# Minibinder interactions with an FprA family A-type flavoprotein

The target is a bacterial FprA family A-type flavoprotein.

Target sequence, possibly a single domain: MRKVAIVYTTQTGETEKMAESIADGVRAAGGEATLMKMEDVKDPAILNDFDAIALGSPTQEAKEIPAAAEFMERLAASGVTGKYCNAFGSYGWSGEAPYHLALKAERECGMKMIGEPLKAQQGIRDTDLDVCRAFGMKMVFGE

Starting minibinder: MSPTAEELGRVLQRLFEEDERGNPSDERVREIMNREFAKLGIDNPDYIAEIIELFMRQLARRRRERRARR

Backbone model:
């Protein structure tokens, strides 16, 4: 059973809705999902207990919000590496955060990226949540 | 977990169980999965195809693990 950490930050709750649906998808695929706020993960070494990591941040000013940038610095410095990984987040205008997180995870943390990052526009629709569930299933099945 | 995600999870688990008995065929598994993804309303065929291929790889891995235990 694949253990998936869903580690995210949120401002308006939109990225949190995505994270919850991703967790639903993980569980539907037979995985174990653990939701964590980036702000609450002071020592990323706890992520060594997981097989896969989904990273979430809304986009603000064409990048991830500060809590996510700070978390990614901690993750890169921690030595946690080689996990299956992907990124997600909500946006108002352009949605760069998941792509920036994915690039950092691969290049700075040595993560094994599984699939394309997921962005969803504010006003999260039921169809967006369905895609989030599929994203979660890929976190379990993907290699 | 939403009711749709629970229903999909039950179908996937049933497919794993039936695969242990040599049923259903790979073609039938793909048909069932496409039907279940249509129920989810996902309108991205390449995304659906990717997930199906990942699931088929999972079935192949489980088959190898079963053979290794014999």
């Amino acid at each position: 059973m694949r253990k998936v950490a869903i580690v995210y930050t949120t401002q308006t709750g939109e990225t949190e809705k995505m994270a919850e649906s991703i967790a639903d998808g993980v569980r539907a695929a037979g995985g174990e999902a653990t939701l964590m706020k980036m702000e609450d993960v002071k020592d990323p070494a706890i992520l060594n207990d997981f097989d896969a990591i989904a990273l979430g941040s809304p986009t603000q000013e064409a990048k991830e919000i500060p809590a996510a940038a700070e978390f990614m610095e901690r993750l890169a410095a921690s030595g946690v590496t080689g996990k299956y990984c992907n990124a997600f987040g909500s946006y108002g205008w352009s949605g760069e955060a998941p792509y920036h997180l994915a690039l950092k995870a691969e290049r700075e943390c040595g993560m094994k990226m599984i699939g394309e990052p997921l962005k969803a526009q504010q006003g999260i629709r039921d169809t967006d949540l369905d895609v989030c569930r599929a994203f979660g299933m890929k976190m379990v099945f993907g290699e | 977990m939403s009711p749709t995600a629970e229903e999909l999870g039950r179908v996937l688990q049933r497919l794993f169980e039936e695969d242990e008995r040599g049923n259903p065929s790979d073609e039938r598994v793909r048909e069932i999965m496409n039907r279940e993804f249509a129920k989810l309303g996902i309108d991205n065929p390449d995304y659906i195809a990717e997930i199906i291929e990942l699931f088929m790889r999972q079935l192949a891995r489980r088959r190898r693990e079963r053979r290794a235990r014999r």

All structures and binding effects here are computed predictions, not experimental measurements.

## Helix 3 and the binder's N-terminal region

Incorporating R61E is predicted to reduce affinity. In the starting design, R61 on binder helix 3 forms a salt bridge with target E143. Glutamate would turn that attraction into repulsion, which may be why the variant cannot be placed reliably on the target. The starting sequence remains the working design.

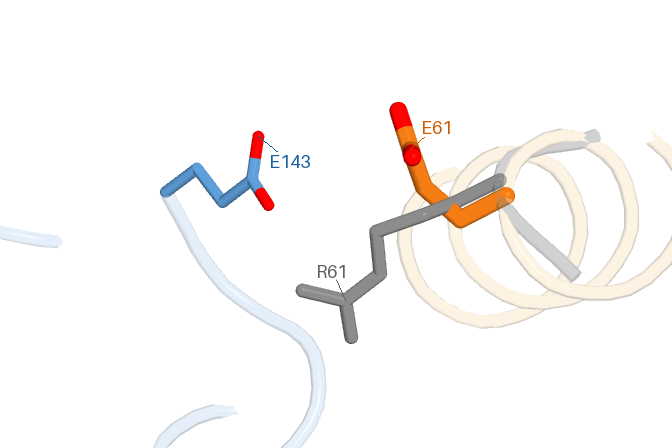
R61E near target E143, with the variant overlaid on the earlier pose (old side chain gray, new one orange, target residues blue). These views use one predicted model apiece and draw its polar contacts as dashes; a bond that most other predictions lack is treated as absent in the text.

With A5Y in helix 1, predicted binding stays about level with the working design. Alanine only grazes target D24, A28 and R133, whereas tyrosine rests against A28, R133 and M137 and hydrogen-bonds to the backbone of A134. Binder Q58 also gains a hydrogen bond to the backbone of target F141. The added contacts bring no clear benefit, so alanine stays.

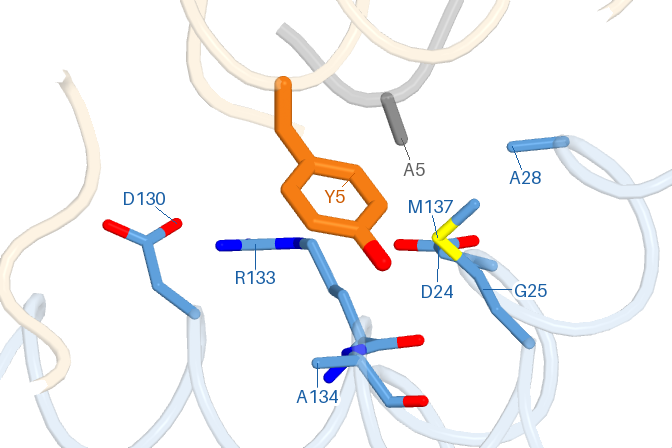
A5Y with target D24, A28, R133, A134 and M137.

Our model suggests that I51A hinders recognition of the target. I51, on helix 3, lies against target A134, M137 and K138, and the variant has no dependable binding pose. Alanine probably leaves too little nonpolar surface to cover this patch. The replacement is dropped.

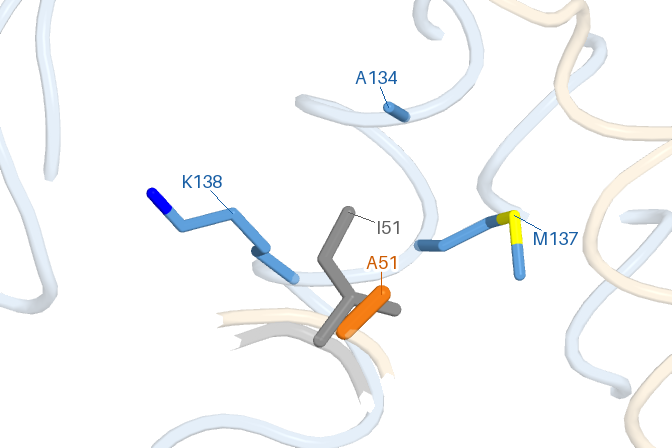
I51A overlaid on the earlier pose, with target A134, M137 and K138.

The variant combining S2G and L12Y is predicted to bind less tightly than the working design. S2, in the N-terminal loop, brushes target D24, while L12 on helix 1 sits against target F141. The variant's placement is uncertain. Glycine could loosen the loop, or the larger, more polar tyrosine could fit poorly, but the effects cannot be separated. Neither is kept.

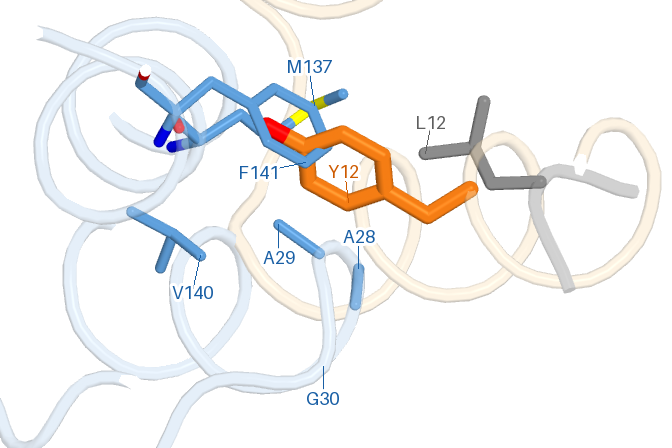
L12Y overlaid on the earlier pose, with target A28, M137, V140 and F141.

Incorporating E50Y is expected to lower affinity. E50, on helix 3, lies alongside target K138 and forms a salt bridge with it. Tyrosine cannot supply the negative charge, a plausible reason why no convincing complex emerges. E50 is retained.

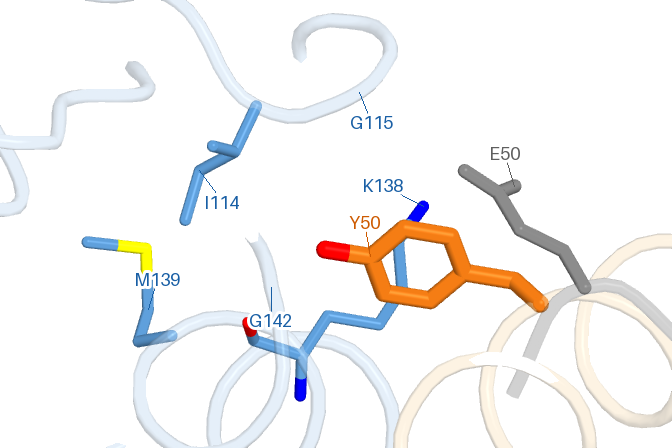
E50Y overlaid on the earlier pose, with target I114, G115, K138, M139 and G142.

With I51V, predicted binding improves on the working design. Where isoleucine meets target A134, M137 and K138, valine meets only M137, and binder R61 now also leans against target E143. Given the result with alanine, this position seems to need a branched hydrophobic side chain, and the smaller valine may let helix 3 settle more comfortably. I51V joins the working design.

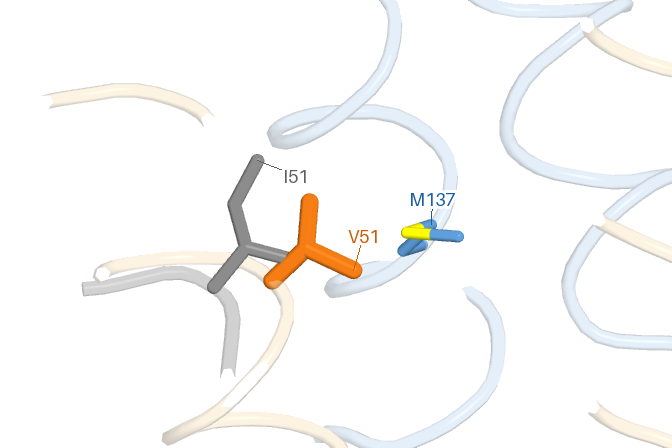
I51V beside target M137, with the earlier binder overlaid on the new pose.

## Helix 1 and the ends of the interface

Our model suggests that G22D greatly enhances recognition of the target. Neither residue at this helix 1 position keeps a lasting contact with the target, although binder N44 newly meets target D130. The contacts do not readily explain so large a gain; a less flexible backbone or a shift in the binder's charge might contribute. G22D is carried forward.

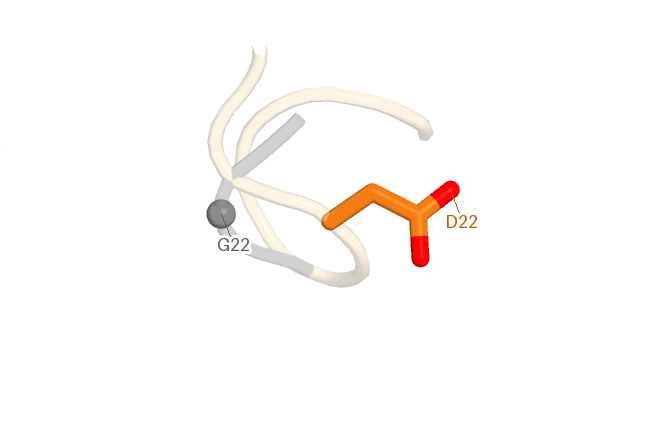
G22D, with no target residue near enough to draw.

The S2D variant is predicted to bind more tightly than the working design. Serine skims target D24, and aspartate lightly touches both D24 and R133. Attraction to the positive R133 may outweigh repulsion from D24, though such light contacts make this tentative. S2D is adopted.

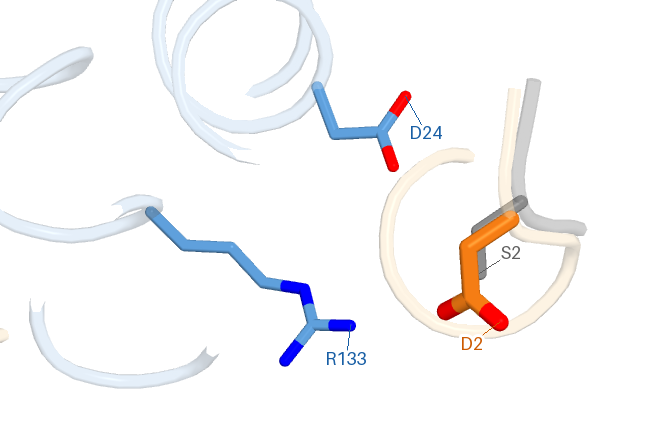
S2D with target D24 and R133.

Incorporating Q58K is expected to leave affinity about the same. Glutamine and lysine both rest against target F141 from helix 3, probably through their methylene groups. Binder R61 gains a hydrogen bond to the F141 backbone, but binder E65 comes near the similarly charged target E143, and binder A5 loses its packing against target D24. Q58 stays.

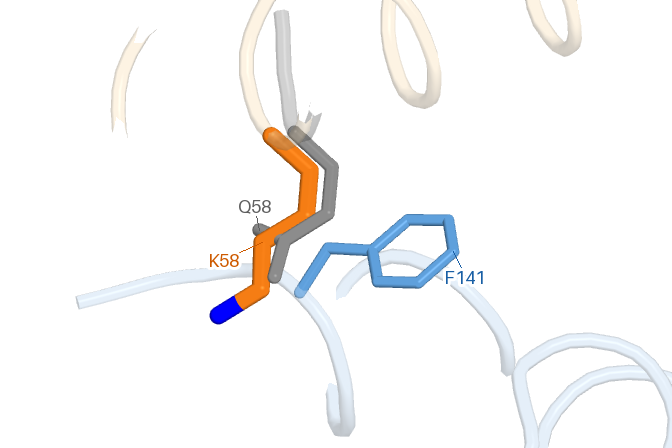
Q58K beside target F141.

With M1H, predicted binding deteriorates sharply. In the working design, the N-terminal methionine lies across target D24 and R27; with histidine, no reliable pose is found. A flexible nonpolar chain may follow the hydrocarbon portions of those residues better than a rigid, polar ring. M1 is retained.

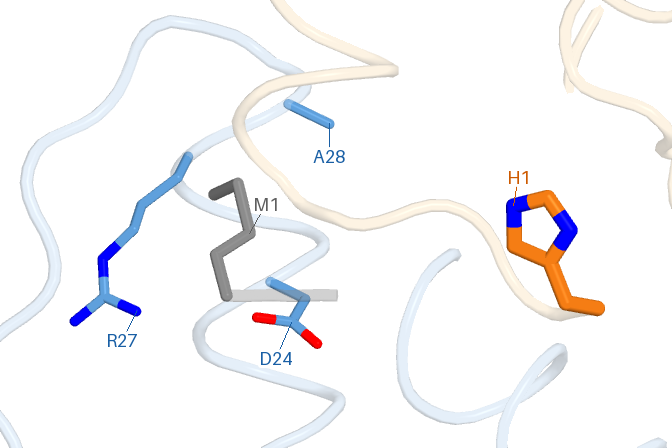
M1H overlaid on the earlier pose, with target D24, R27 and A28.

Our model suggests that R30K together with Q58K has little effect on recognition. Binder position 30, on helix 2, has no persistent target contact with either residue, and K58 preserves the contact with target F141. Binder Y47 picks up target A134, while binder R61 trades its salt bridge to target E143 for a hydrogen bond to the F141 backbone. These shifts may offset each other, and neither replacement is kept.

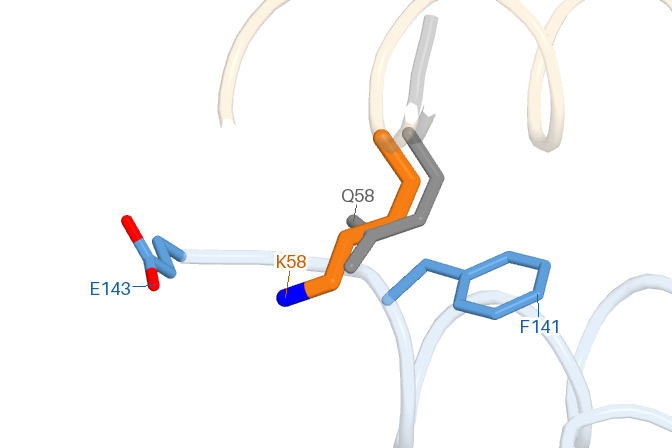
Q58K with target F141 and E143.

## The face toward the target's helices

The variant combining A5I and N44G is predicted to bind far less tightly than the working design. Beforehand, binder A5 rests on target D24, and N44, in the loop before helix 3, hydrogen-bonds to target D130. Afterward, the binder has no well-defined placement. Glycine removes a hydrogen-bonding side chain and may slacken the loop. The branched isoleucine could also fit badly, although the tolerated A5Y argues against size alone. Neither replacement can be singled out, and both are dropped.

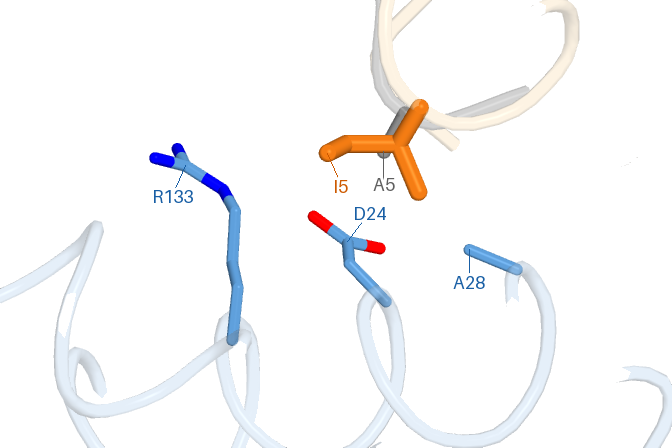
A5I with target D24, A28 and R133.

Incorporating A5S and L54I is predicted to boost affinity. At position 5, alanine's packing against target D24 gives way to glancing contacts with D24, A28 and R133. On helix 3, L54 meets only target K138, whereas I54 reaches A134, M137, K138 and F141. Fuller coverage of this largely nonpolar patch is a plausible explanation, but neither replacement is tested alone. Both enter the working design.

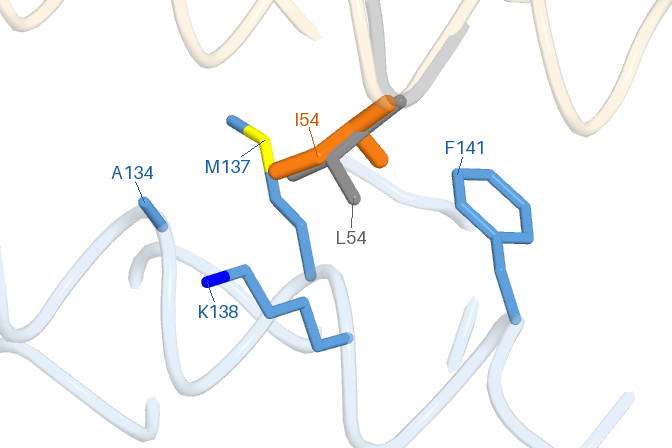
L54I with target A134, M137, K138 and F141.

## The helix 1 surface and the C-terminal region

With R10Q, predicted binding is essentially unchanged. Neither arginine nor glutamine at this helix 1 position engages the target consistently, so the charge appears to matter little here. R10 stays.

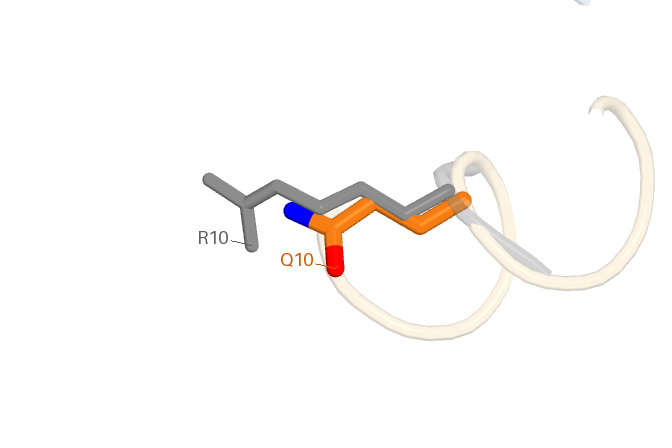
R10Q, with no target residue within drawing range.

Our model suggests that R70Q does not appreciably affect recognition. The binder's C-terminal residue holds no stable target contact in either form. Binder Y47 gains a contact with target A134 without evident benefit, and the replacement is set aside.

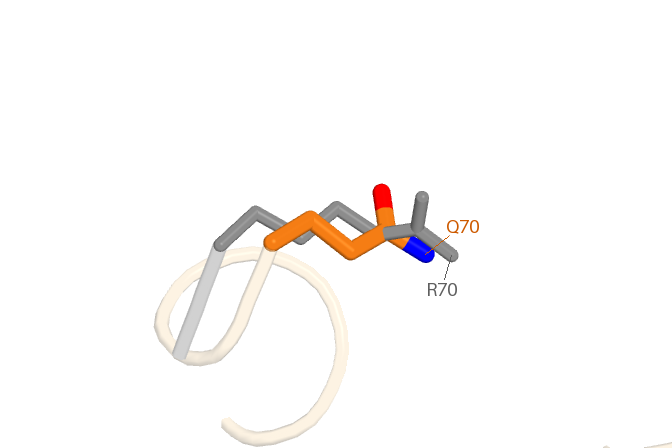
R70Q, with no target residue close enough to show.

The Q58K variant, now on the background containing S5 and I54, is predicted to bind about as tightly as the working design. Lysine again takes over glutamine's contact with target F141. Binder Y47 gains target A134, while binder E65 approaches the like charge of target E143. The added positive charge shows no advantage, so Q58 remains.

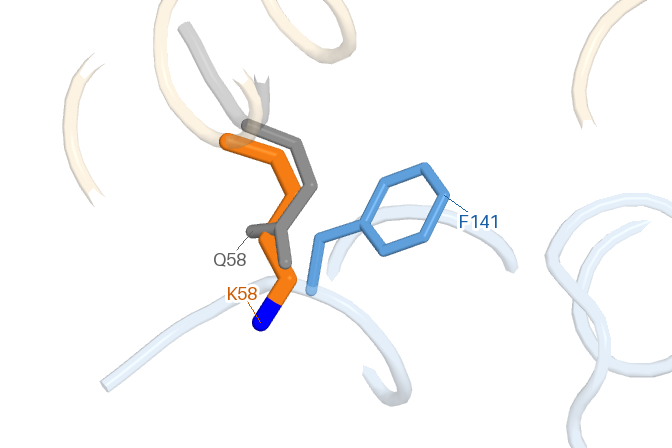
Q58K next to target F141.

Incorporating R62M is expected to make little difference to affinity. R62, on helix 3, only brushes target F141, and methionine makes no lasting target contact. Binder Y47 again picks up target A134. Position 62 appears peripheral, and the replacement is not kept.

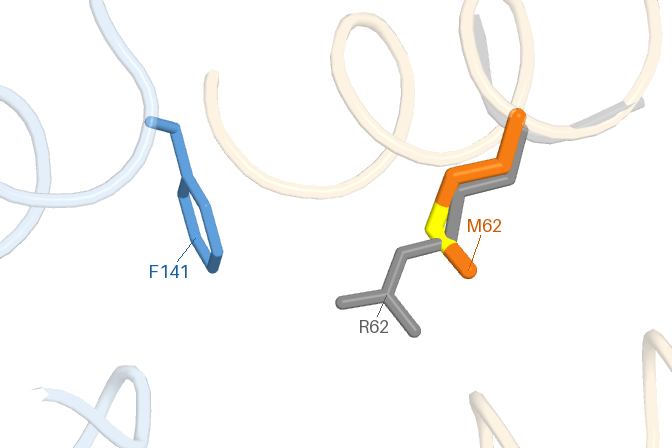
R62M with target F141.

## The whole interface

The best design carries S2D, A5S, G22D, I51V and L54I. It is predicted to bind far better than the starting design, and its interface is modelled with confidence.

Final sequence: MDPTSEELGRVLQRLFEEDERDNPSDERVREIMNREFAKLGIDNPDYIAEVIEIFMRQLARRRRERRARR

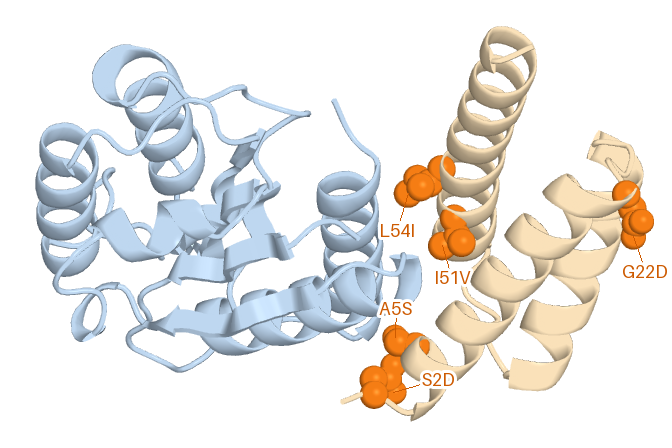
The final complex, with the target pale blue, the binder pale orange and side chains that differ from the start as orange spheres.

The predictions favor a hydrophobic center on binder helix 3, with V51 against target M137 and I54 spanning target A134, M137, K138 and F141. Fit appears to matter more than size, since valine at 51 does better than either isoleucine or alanine. Binder F16 and Q58 also cover target F141, and lysine serves about equally well at 58.

Around this center, the predictions favor complementary polar groups: an acid at binder position 50 for target K138, a base at 61 for target E143, and an acid at 2, which forms a salt bridge with target R133 in the final model despite lying near target D24. Binder N44 hydrogen-bonds to target D130, binder Y47 lies against D130 and R133, and the flexible binder M1 rests on target R27. Aspartate at 22 is strongly favored without a steady contact of its own, while S5 and I54 are supported only as a pair.

The predictions argue against reversing the charge at 61, replacing the acid at 50 with tyrosine, trimming 51 to alanine or placing histidine at 1. They also disfavor S2G with L12Y, and especially A5I with N44G. Tyrosine at 5 and the replacements tried at the peripheral arginines 10, 30, 62 and 70 offer no predicted gain.